# A minibinder against a Crateriforma DUF3553 domain-containing protein

Target sequence: MNSHVAPRHFSVGDRLVDPERPKWGTGVVVRDSSAARSPTVGQRLDVEWEHRGLTTVLTATRNLKPLDA

Starting binder: HDPAEVRRAFADVYAAEDYAEFFDNAYVLIEAIPRNGIDTPTLREMERVFDEFMRKLLAGEATEAVKREYRDRILALVDKARPEVERAMRAQN

Backbone model:
């Protein structure tokens, strides 16, 4: 879900949070595993979360927020 | 081929705690199955239904009722696919 803020493009090493999952803490992008696919899903990111471990998230399904870095 | 990847992807769909996590995990499963050399009509239908949902989401049409409808439809397809995919993985080994 993209809005006037454009966080849909993250790079490996970027730090981010998921506002809907504050208990997961800070995430670090460890891999961008996006295929050359339709942009309907945005990016497919593998993110290592402080309190959840490794998950895969789509940038189109939620409003991930970058941290200052 | 990595059958553990596929089994983990199935488990993650069932363990999802909200709609966004469900759809993320469903997509991972949809990609993991063909990455492991498996192509079934059930998989193609999951892809079609998932793409249909994503189009609604991007169009701003994914109300809570729409999210529930598509979660239920995709989950039913995941249930149907599970034995088909398990059989296919075992036939590869």
């Amino acid at each position: 879900m993209n809005s006037h803020v454009a966080p849909r493009h993250f790079s490996v090493g970027d730090r981010l949070v998921d506002p809907e999952r504050p208990k997961w803490g800070t995430g670090v992008v460890v891999r961008d595993s996006s295929a050359a696919r339709s942009p309907t899903v945005g990016q497919r990111l593998d993110v290592e979360w402080e309190h959840r471990g490794l998950t895969t998230v789509l940038t189109a399904t939620r409003n991930l927020k970058p941290l200052d870095a | 081929h990595d059958p553990a990847e596929v089994r983990r992807a199935f488990a993650d769909v069932y363990a999802a705690e909200d709609y966004a996590e469900f759809f993320d995990n469903a997509y991972v499963l949809i990609e993991a199955i063909p990455r492991n050399g498996i192509d079934t009509p059930t998989l193609r239908e999951m892809e079609r239904v998932f793409d249909e949902f994503m189009r609604k989401l991007l169009a701003g049409e994914a109300t809570e009722a729409v999210k529930r409808e598509y979660r239920d439809r995709i989950l039913a397809l995941v249930d149907k696919a599970r034995p088909e995919v398990e059989r296919a993985m075992r036939a590869q080994n």

All structures and binding outcomes described here were predicted by computation, and none was measured.

## The start of helix 2 and the face of helix 3

The first candidate carried p.Ala20Asp, early in binder helix 2, where the alanine made a backbone hydrogen bond to target Arg62. With this substitution the binder was predicted to be stronger than the starting design, and it became the running best. Asp20 formed a salt bridge with target Arg21, which probably outweighed both its closeness to the like-charged target Glu20 and the loss of packing between binder Tyr27 and target Arg37.

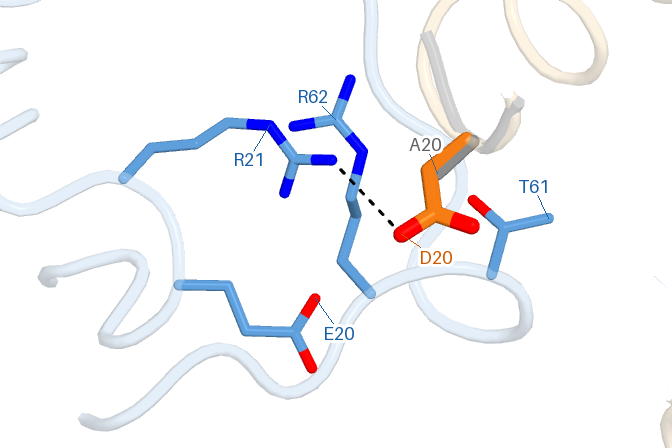
The site of p.Ala20Asp, with the old side chain in gray, the new one in orange, and target Glu20, Arg21, Thr61 and Arg62 in blue. Dashes in these pictures mark polar contacts in a single prediction; a bond that most other predictions lack is treated as absent in the text.

Next came p.Met54Thr in helix 3, where the methionine packed against target Thr40, Val41 and Thr61. This probably left the binder holding the target far less tightly, and it was dropped. The complex could not be modelled with confidence. A short, branched threonine presumably could not span a patch that the long, flexible methionine had covered.

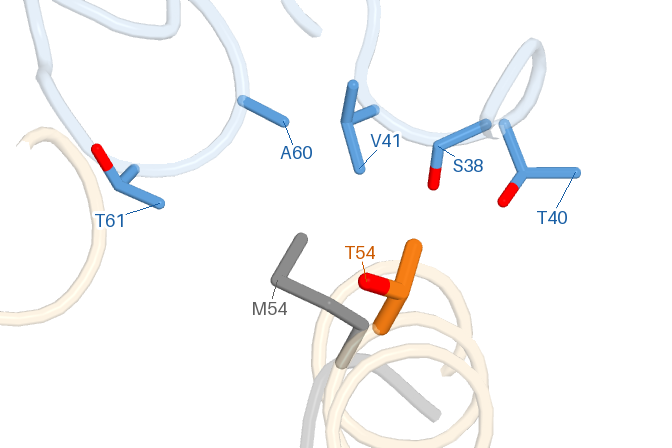
Close-up of p.Met54Thr with target Ser38, Thr40, Val41, Ala60 and Thr61.

The substitution p.Ala59Lys changed a helix 3 residue that had no steady contact with the target. When it was made, predicted binding stayed about where it was, and the running best was kept. The lysine found no lasting partner either, so its added length and charge apparently mattered little.

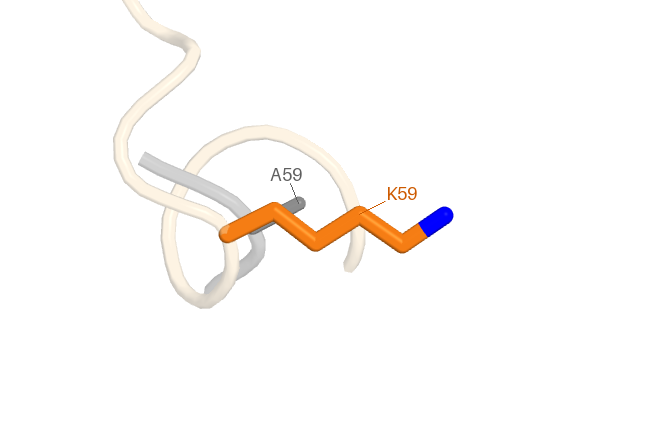
Close-up of p.Ala59Lys, with no target residue near enough to draw.

Also in helix 3, p.Leu57Ala replaced a leucine that rested on target Thr61. The result was likely a far poorer binder than the running best, and it was set aside. No reliable pose emerged, which suggested that alanine's single methyl group could not supply the leucine's nonpolar packing.

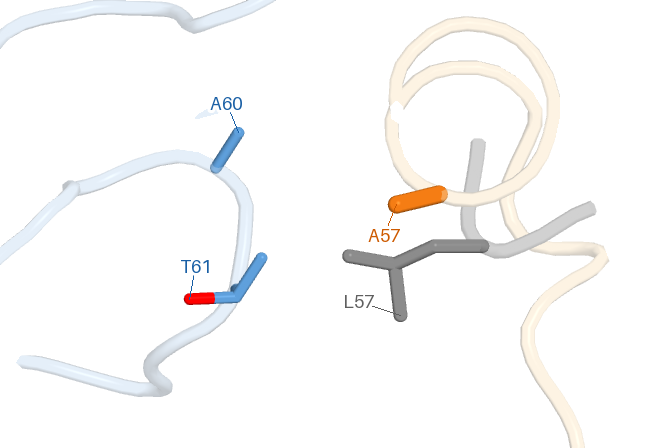
Close-up of p.Leu57Ala beside target Ala60 and Thr61.

## Around target Thr61

With p.Asp20Asn, an amide replaced the binder carboxylate that paired with target Arg21 and lay near target Glu20. Carrying it, the binder was probably much weaker than the running best, so Asp20 stayed. Asn20 hydrogen-bonded to target Glu20 and the backbone of target Thr61, while binder Glu21 picked up a salt bridge with target Arg21. These contacts apparently did not compensate. Both alanine and asparagine had fared worse than aspartate, pointing to the negative charge as the useful feature.

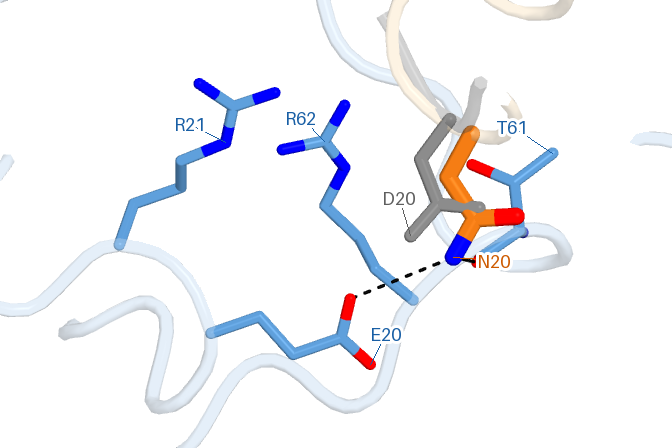
Close-up of p.Asp20Asn among target Glu20, Arg21, Thr61 and Arg62.

One candidate combined p.Leu57Tyr and p.Gly60Thr. Binder Leu57 packed on target Thr61, and Gly60, in the loop after helix 3, only grazed target Ser3 and His4. Together the substitutions probably loosened binding greatly, and neither was retained. The binder's placement became uncertain. Tyrosine may have been too bulky, or the loop may have needed glycine's flexibility, but the two effects could not be separated.

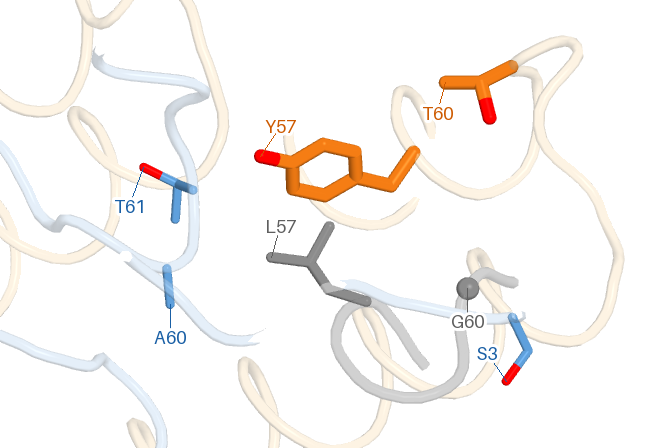
The p.Leu57Tyr and p.Gly60Thr variant laid onto the earlier design's pose, with target Ser3, Ala60 and Thr61.

## Helix 2 and the loop before it

In helix 2, p.Phe23Val replaced a ring that made only glancing contact with target Leu58. On making this change, predicted binding fell steeply, and the phenylalanine was kept. No convincing complex was found. So slight a contact did not explain the loss, though the ring may have supported the binder's own helix packing.

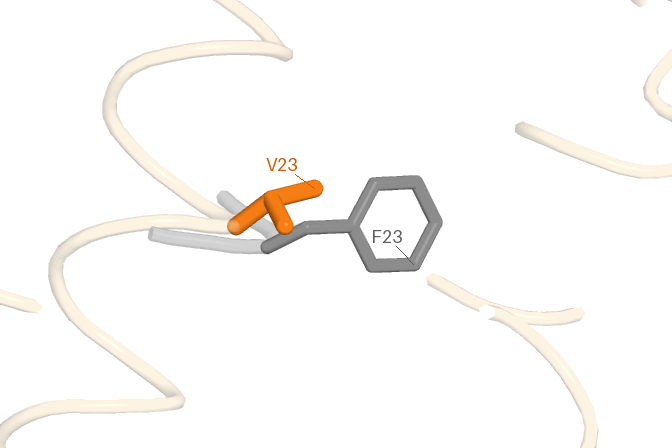
Close-up of p.Phe23Val, where no target residue lies close enough to be shown.

Further along the helix, p.Val28Ile added one carbon to a side chain that packed against Arg44 and Thr56 in the target's strands. This was likely a much poorer binder than the running best, and it was discarded. Isoleucine touched the same two residues, so the contacts offered no explanation. The site may simply have had no room to spare.

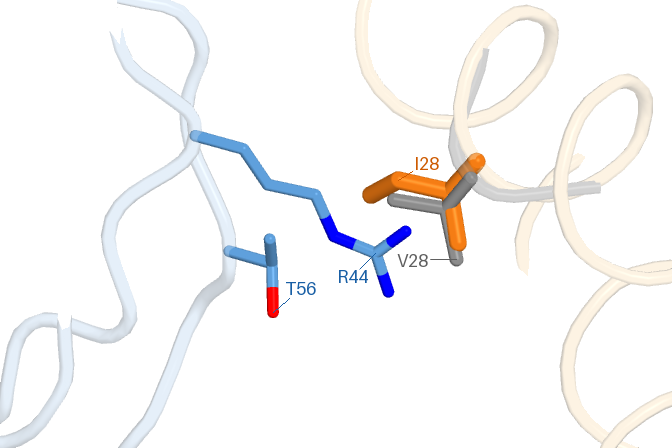
Close-up of p.Val28Ile against target Arg44 and Thr56.

The next candidate paired p.Asp18Phe with p.Leu57Val. Binder Asp18, in the loop before helix 2, formed a salt bridge with target Arg21, while Leu57 lay against target Thr61. Carrying both substitutions, the binder was probably far weaker than the running best, and both were dropped. It had no dependable pose. The lost charge, the shorter side chain at position 57, or both could have been responsible.

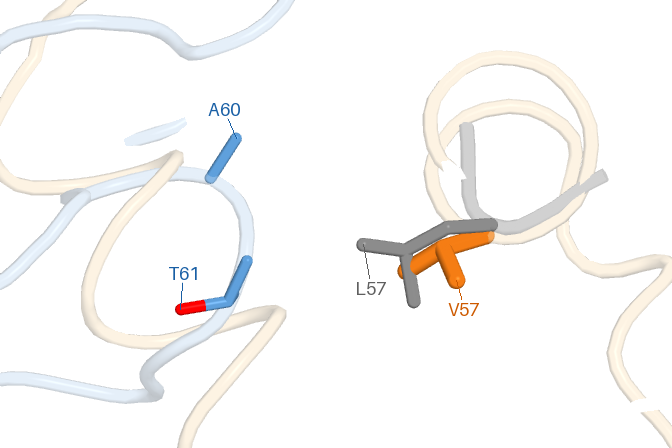
The p.Leu57Val site, with the variant laid onto the earlier design's pose beside target Ala60 and Thr61.

The substitution p.Glu31Phe put an aromatic ring in place of the helix 2 glutamate that formed a salt bridge with target Arg44. It probably left the binder gripping the target much less tightly, and it went no further. The complex could not be placed with confidence, plausibly because the arginine had lost its counter-charge.

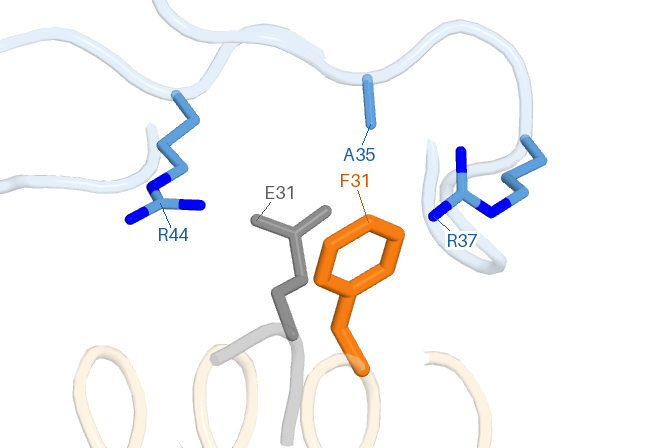
Close-up of p.Glu31Phe with target Ala35, Arg37 and Arg44.

Back in the loop, p.Asp18Pro replaced the aspartate paired with target Arg21, this time as a lone substitution. With it, predicted binding went down, and the running best stood. Pro18 had no steady contact with the target. Removing a negative charge near the arginine was a likely cause, although proline may also have constrained the loop.

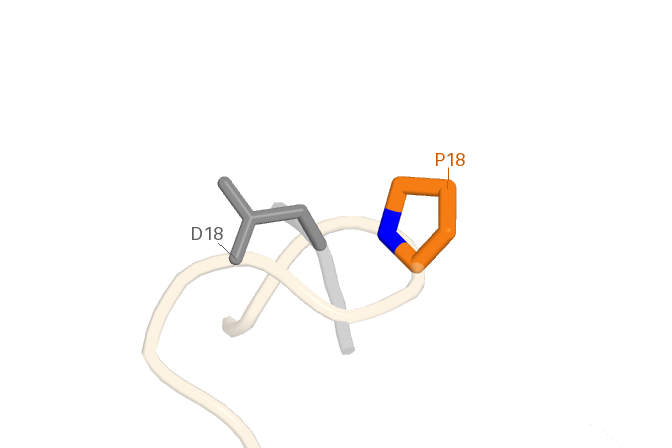
The p.Asp18Pro site, with the old binder laid onto the new pose and no target residue near enough to draw.

With p.Glu31Leu, the binder's salt-bridge partner for target Arg44 became an aliphatic residue. The outcome was likely a far poorer binder than the running best, so Glu31 remained. Again there was no trustworthy pose. Two differently shaped nonpolar residues had now fared alike, suggesting that the carboxylate mattered more than bulk.

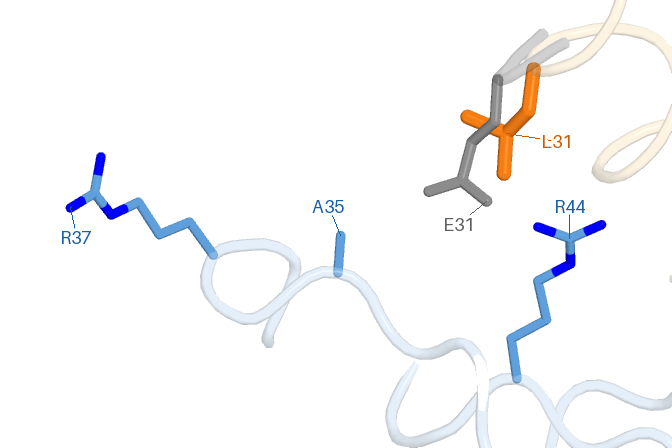
Close-up of p.Glu31Leu near target Ala35, Arg37 and Arg44.

Near the start of helix 2, p.Glu21Gln neutralized a glutamate that, in the running best, formed a salt bridge with target Arg52. Carrying the glutamine, the binder was probably much weaker, and it was not taken forward. Its position on the target was left unresolved. Since glutamine is nearly the same size as glutamate, the missing charge was the likeliest reason.

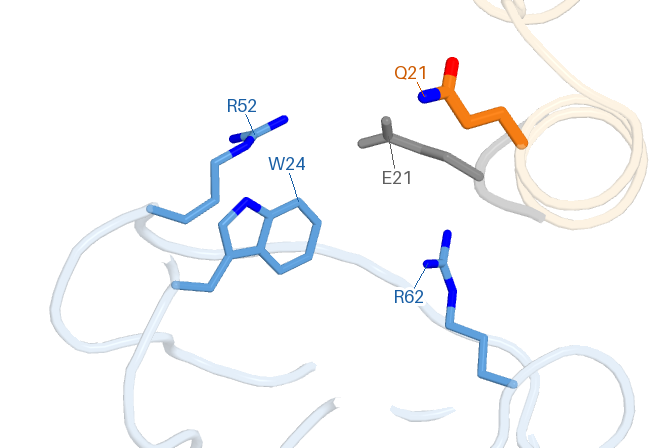
Close-up of p.Glu21Gln with target Trp24, Arg52 and Arg62.

## Helix 3 and the arginine-facing edge

Two neighbors in helix 3 changed together in p.Leu58Asn and p.Ala59Gly. Binder Leu58 packed on target Thr40 and made a backbone hydrogen bond to target His4, while Ala59 had no regular partner. The pair probably left the binder holding the target more tightly, and this candidate became the running best. Asn58 hydrogen-bonded to the backbone of target Thr40, and Gly59 made no steady contact. An amide may suit that backbone better than leucine does, but glycine could also have eased the end of the helix, and neither substitution was tested alone.

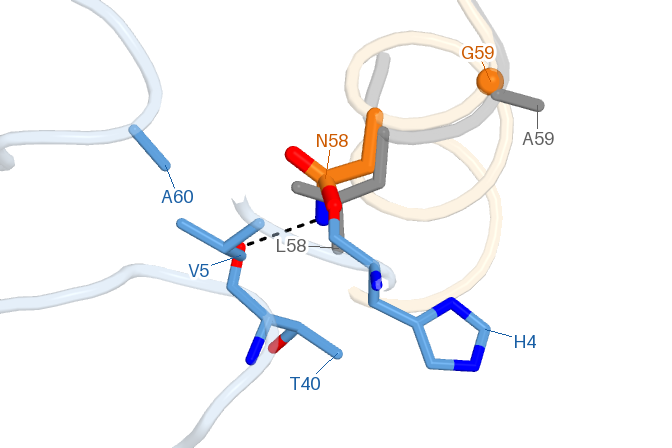
Close-up of p.Leu58Asn and p.Ala59Gly with target His4, Val5, Thr40 and Ala60.

Earlier in the same helix, p.Phe50Leu replaced a ring that packed against target Val41. When this change was made, predicted binding dropped sharply, and Phe50 was retained. No well-supported pose was obtained. Leucine is also hydrophobic, so the ring's reach and flat shape probably mattered, whether against the valine or within the binder.

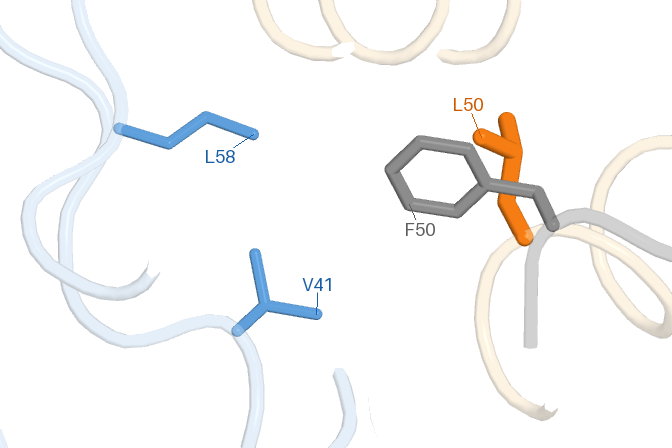
Close-up of p.Phe50Leu beside target Val41 and Leu58.

The substitution p.Asp18Glu lengthened by one carbon the binder loop residue that formed a salt bridge with target Arg21. This was likely a better binder than the running best, and took its place. Glu18 only brushed the arginine, but binder Asp20 now packed against target Thr61 and Arg62, while also coming near the like-charged target Asp18. The gain may therefore have come from the start of helix 2 settling differently, with a negative charge preserved in the loop.

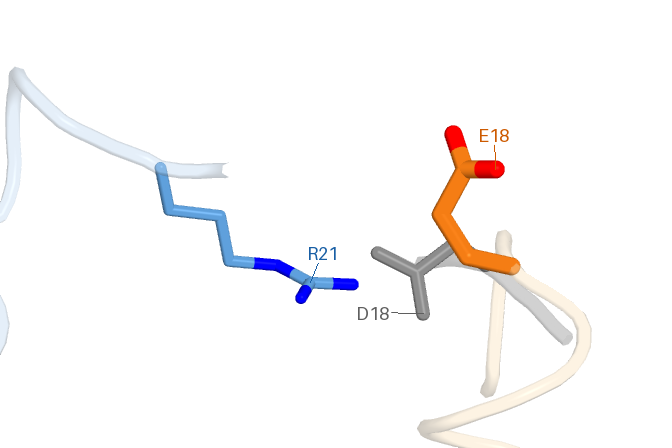
Close-up of p.Asp18Glu with target Arg21.

Another helix 3 candidate combined p.Arg55Gln and p.Leu57Pro. Binder Arg55 lightly touched target His4 and Thr40, and Leu57 packed on target Thr61. Carrying the pair, the binder was probably far weaker than the running best, and neither substitution was kept. A confident complex could not be built. Proline would be expected to disturb the helix as well as remove the leucine's packing, though a contribution from Gln55 could not be excluded.

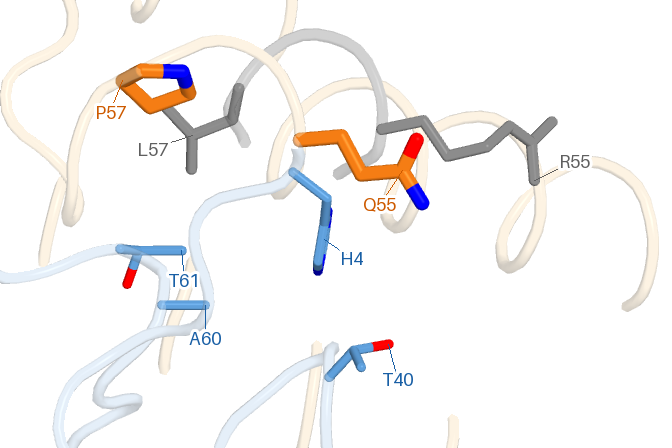
Close-up of p.Arg55Gln and p.Leu57Pro with target His4, Thr40, Ala60 and Thr61.

The substitution p.Glu21Arg reversed the charge of a binder residue that was by then paired with target Arg21. It probably left the binder attached far less tightly, and the running best was unchanged. No credible pose was found. A positive side chain would likely be repelled by the nearby target arginines, and, like glutamine, it could not replace the salt bridge.

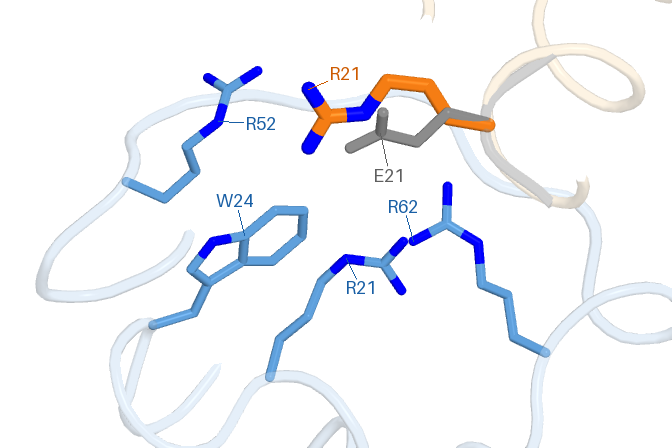
The p.Glu21Arg variant laid onto the earlier design's pose, with target Arg21, Trp24, Arg52 and Arg62.

## The interface as a whole

The best design overall carried p.Asp18Glu, p.Ala20Asp, p.Leu58Asn and p.Ala59Gly. It was predicted to bind far better than the starting binder, and its interface was modelled with confidence.

Final binder: HDPAEVRRAFADVYAAEEYDEFFDNAYVLIEAIPRNGIDTPTLREMERVFDEFMRKLNGGEATEAVKREYRDRILALVDKARPEVERAMRAQN

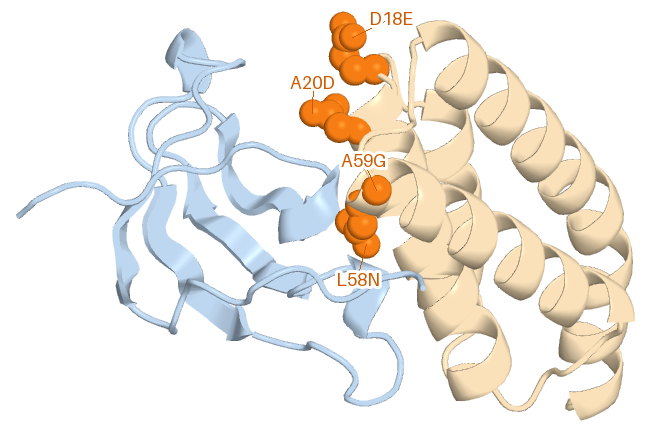
The whole final complex, with the target in pale blue, the binder in pale orange, and side chains that differ from the start as orange spheres.

The predictions favored acidic binder residues facing the target's arginines. Asp20 paired with target Arg21 and Arg62, Glu21 with target Arg21, and Glu31 with target Arg44, while glutamate was the preferred residue at binder position 18. Binder Asp24, which was never varied, paired with target Arg62 and hydrogen-bonded to target Thr61 and the backbone of target Leu58.

They also favored closely fitted nonpolar side chains: binder Phe50, Met54 and Leu57 over target Thr40, Val41 and Thr61, and binder Val28 against target Arg44 and Thr56. Binder Tyr27, also untested, packed on target Ser38, Val41, Arg44 and Leu58. At the end of helix 3, the preferred pairing was Asn58 with Gly59, with the asparagine hydrogen-bonding to the backbone of target His4 and Thr40.

The changes to avoid, according to the predictions, were neutralizing the binder's acids at positions 18, 20, 21 and 31, reversing the charge at 21, enlarging Val28, and shrinking Phe50, Met54, Leu57 or even the barely contacting Phe23.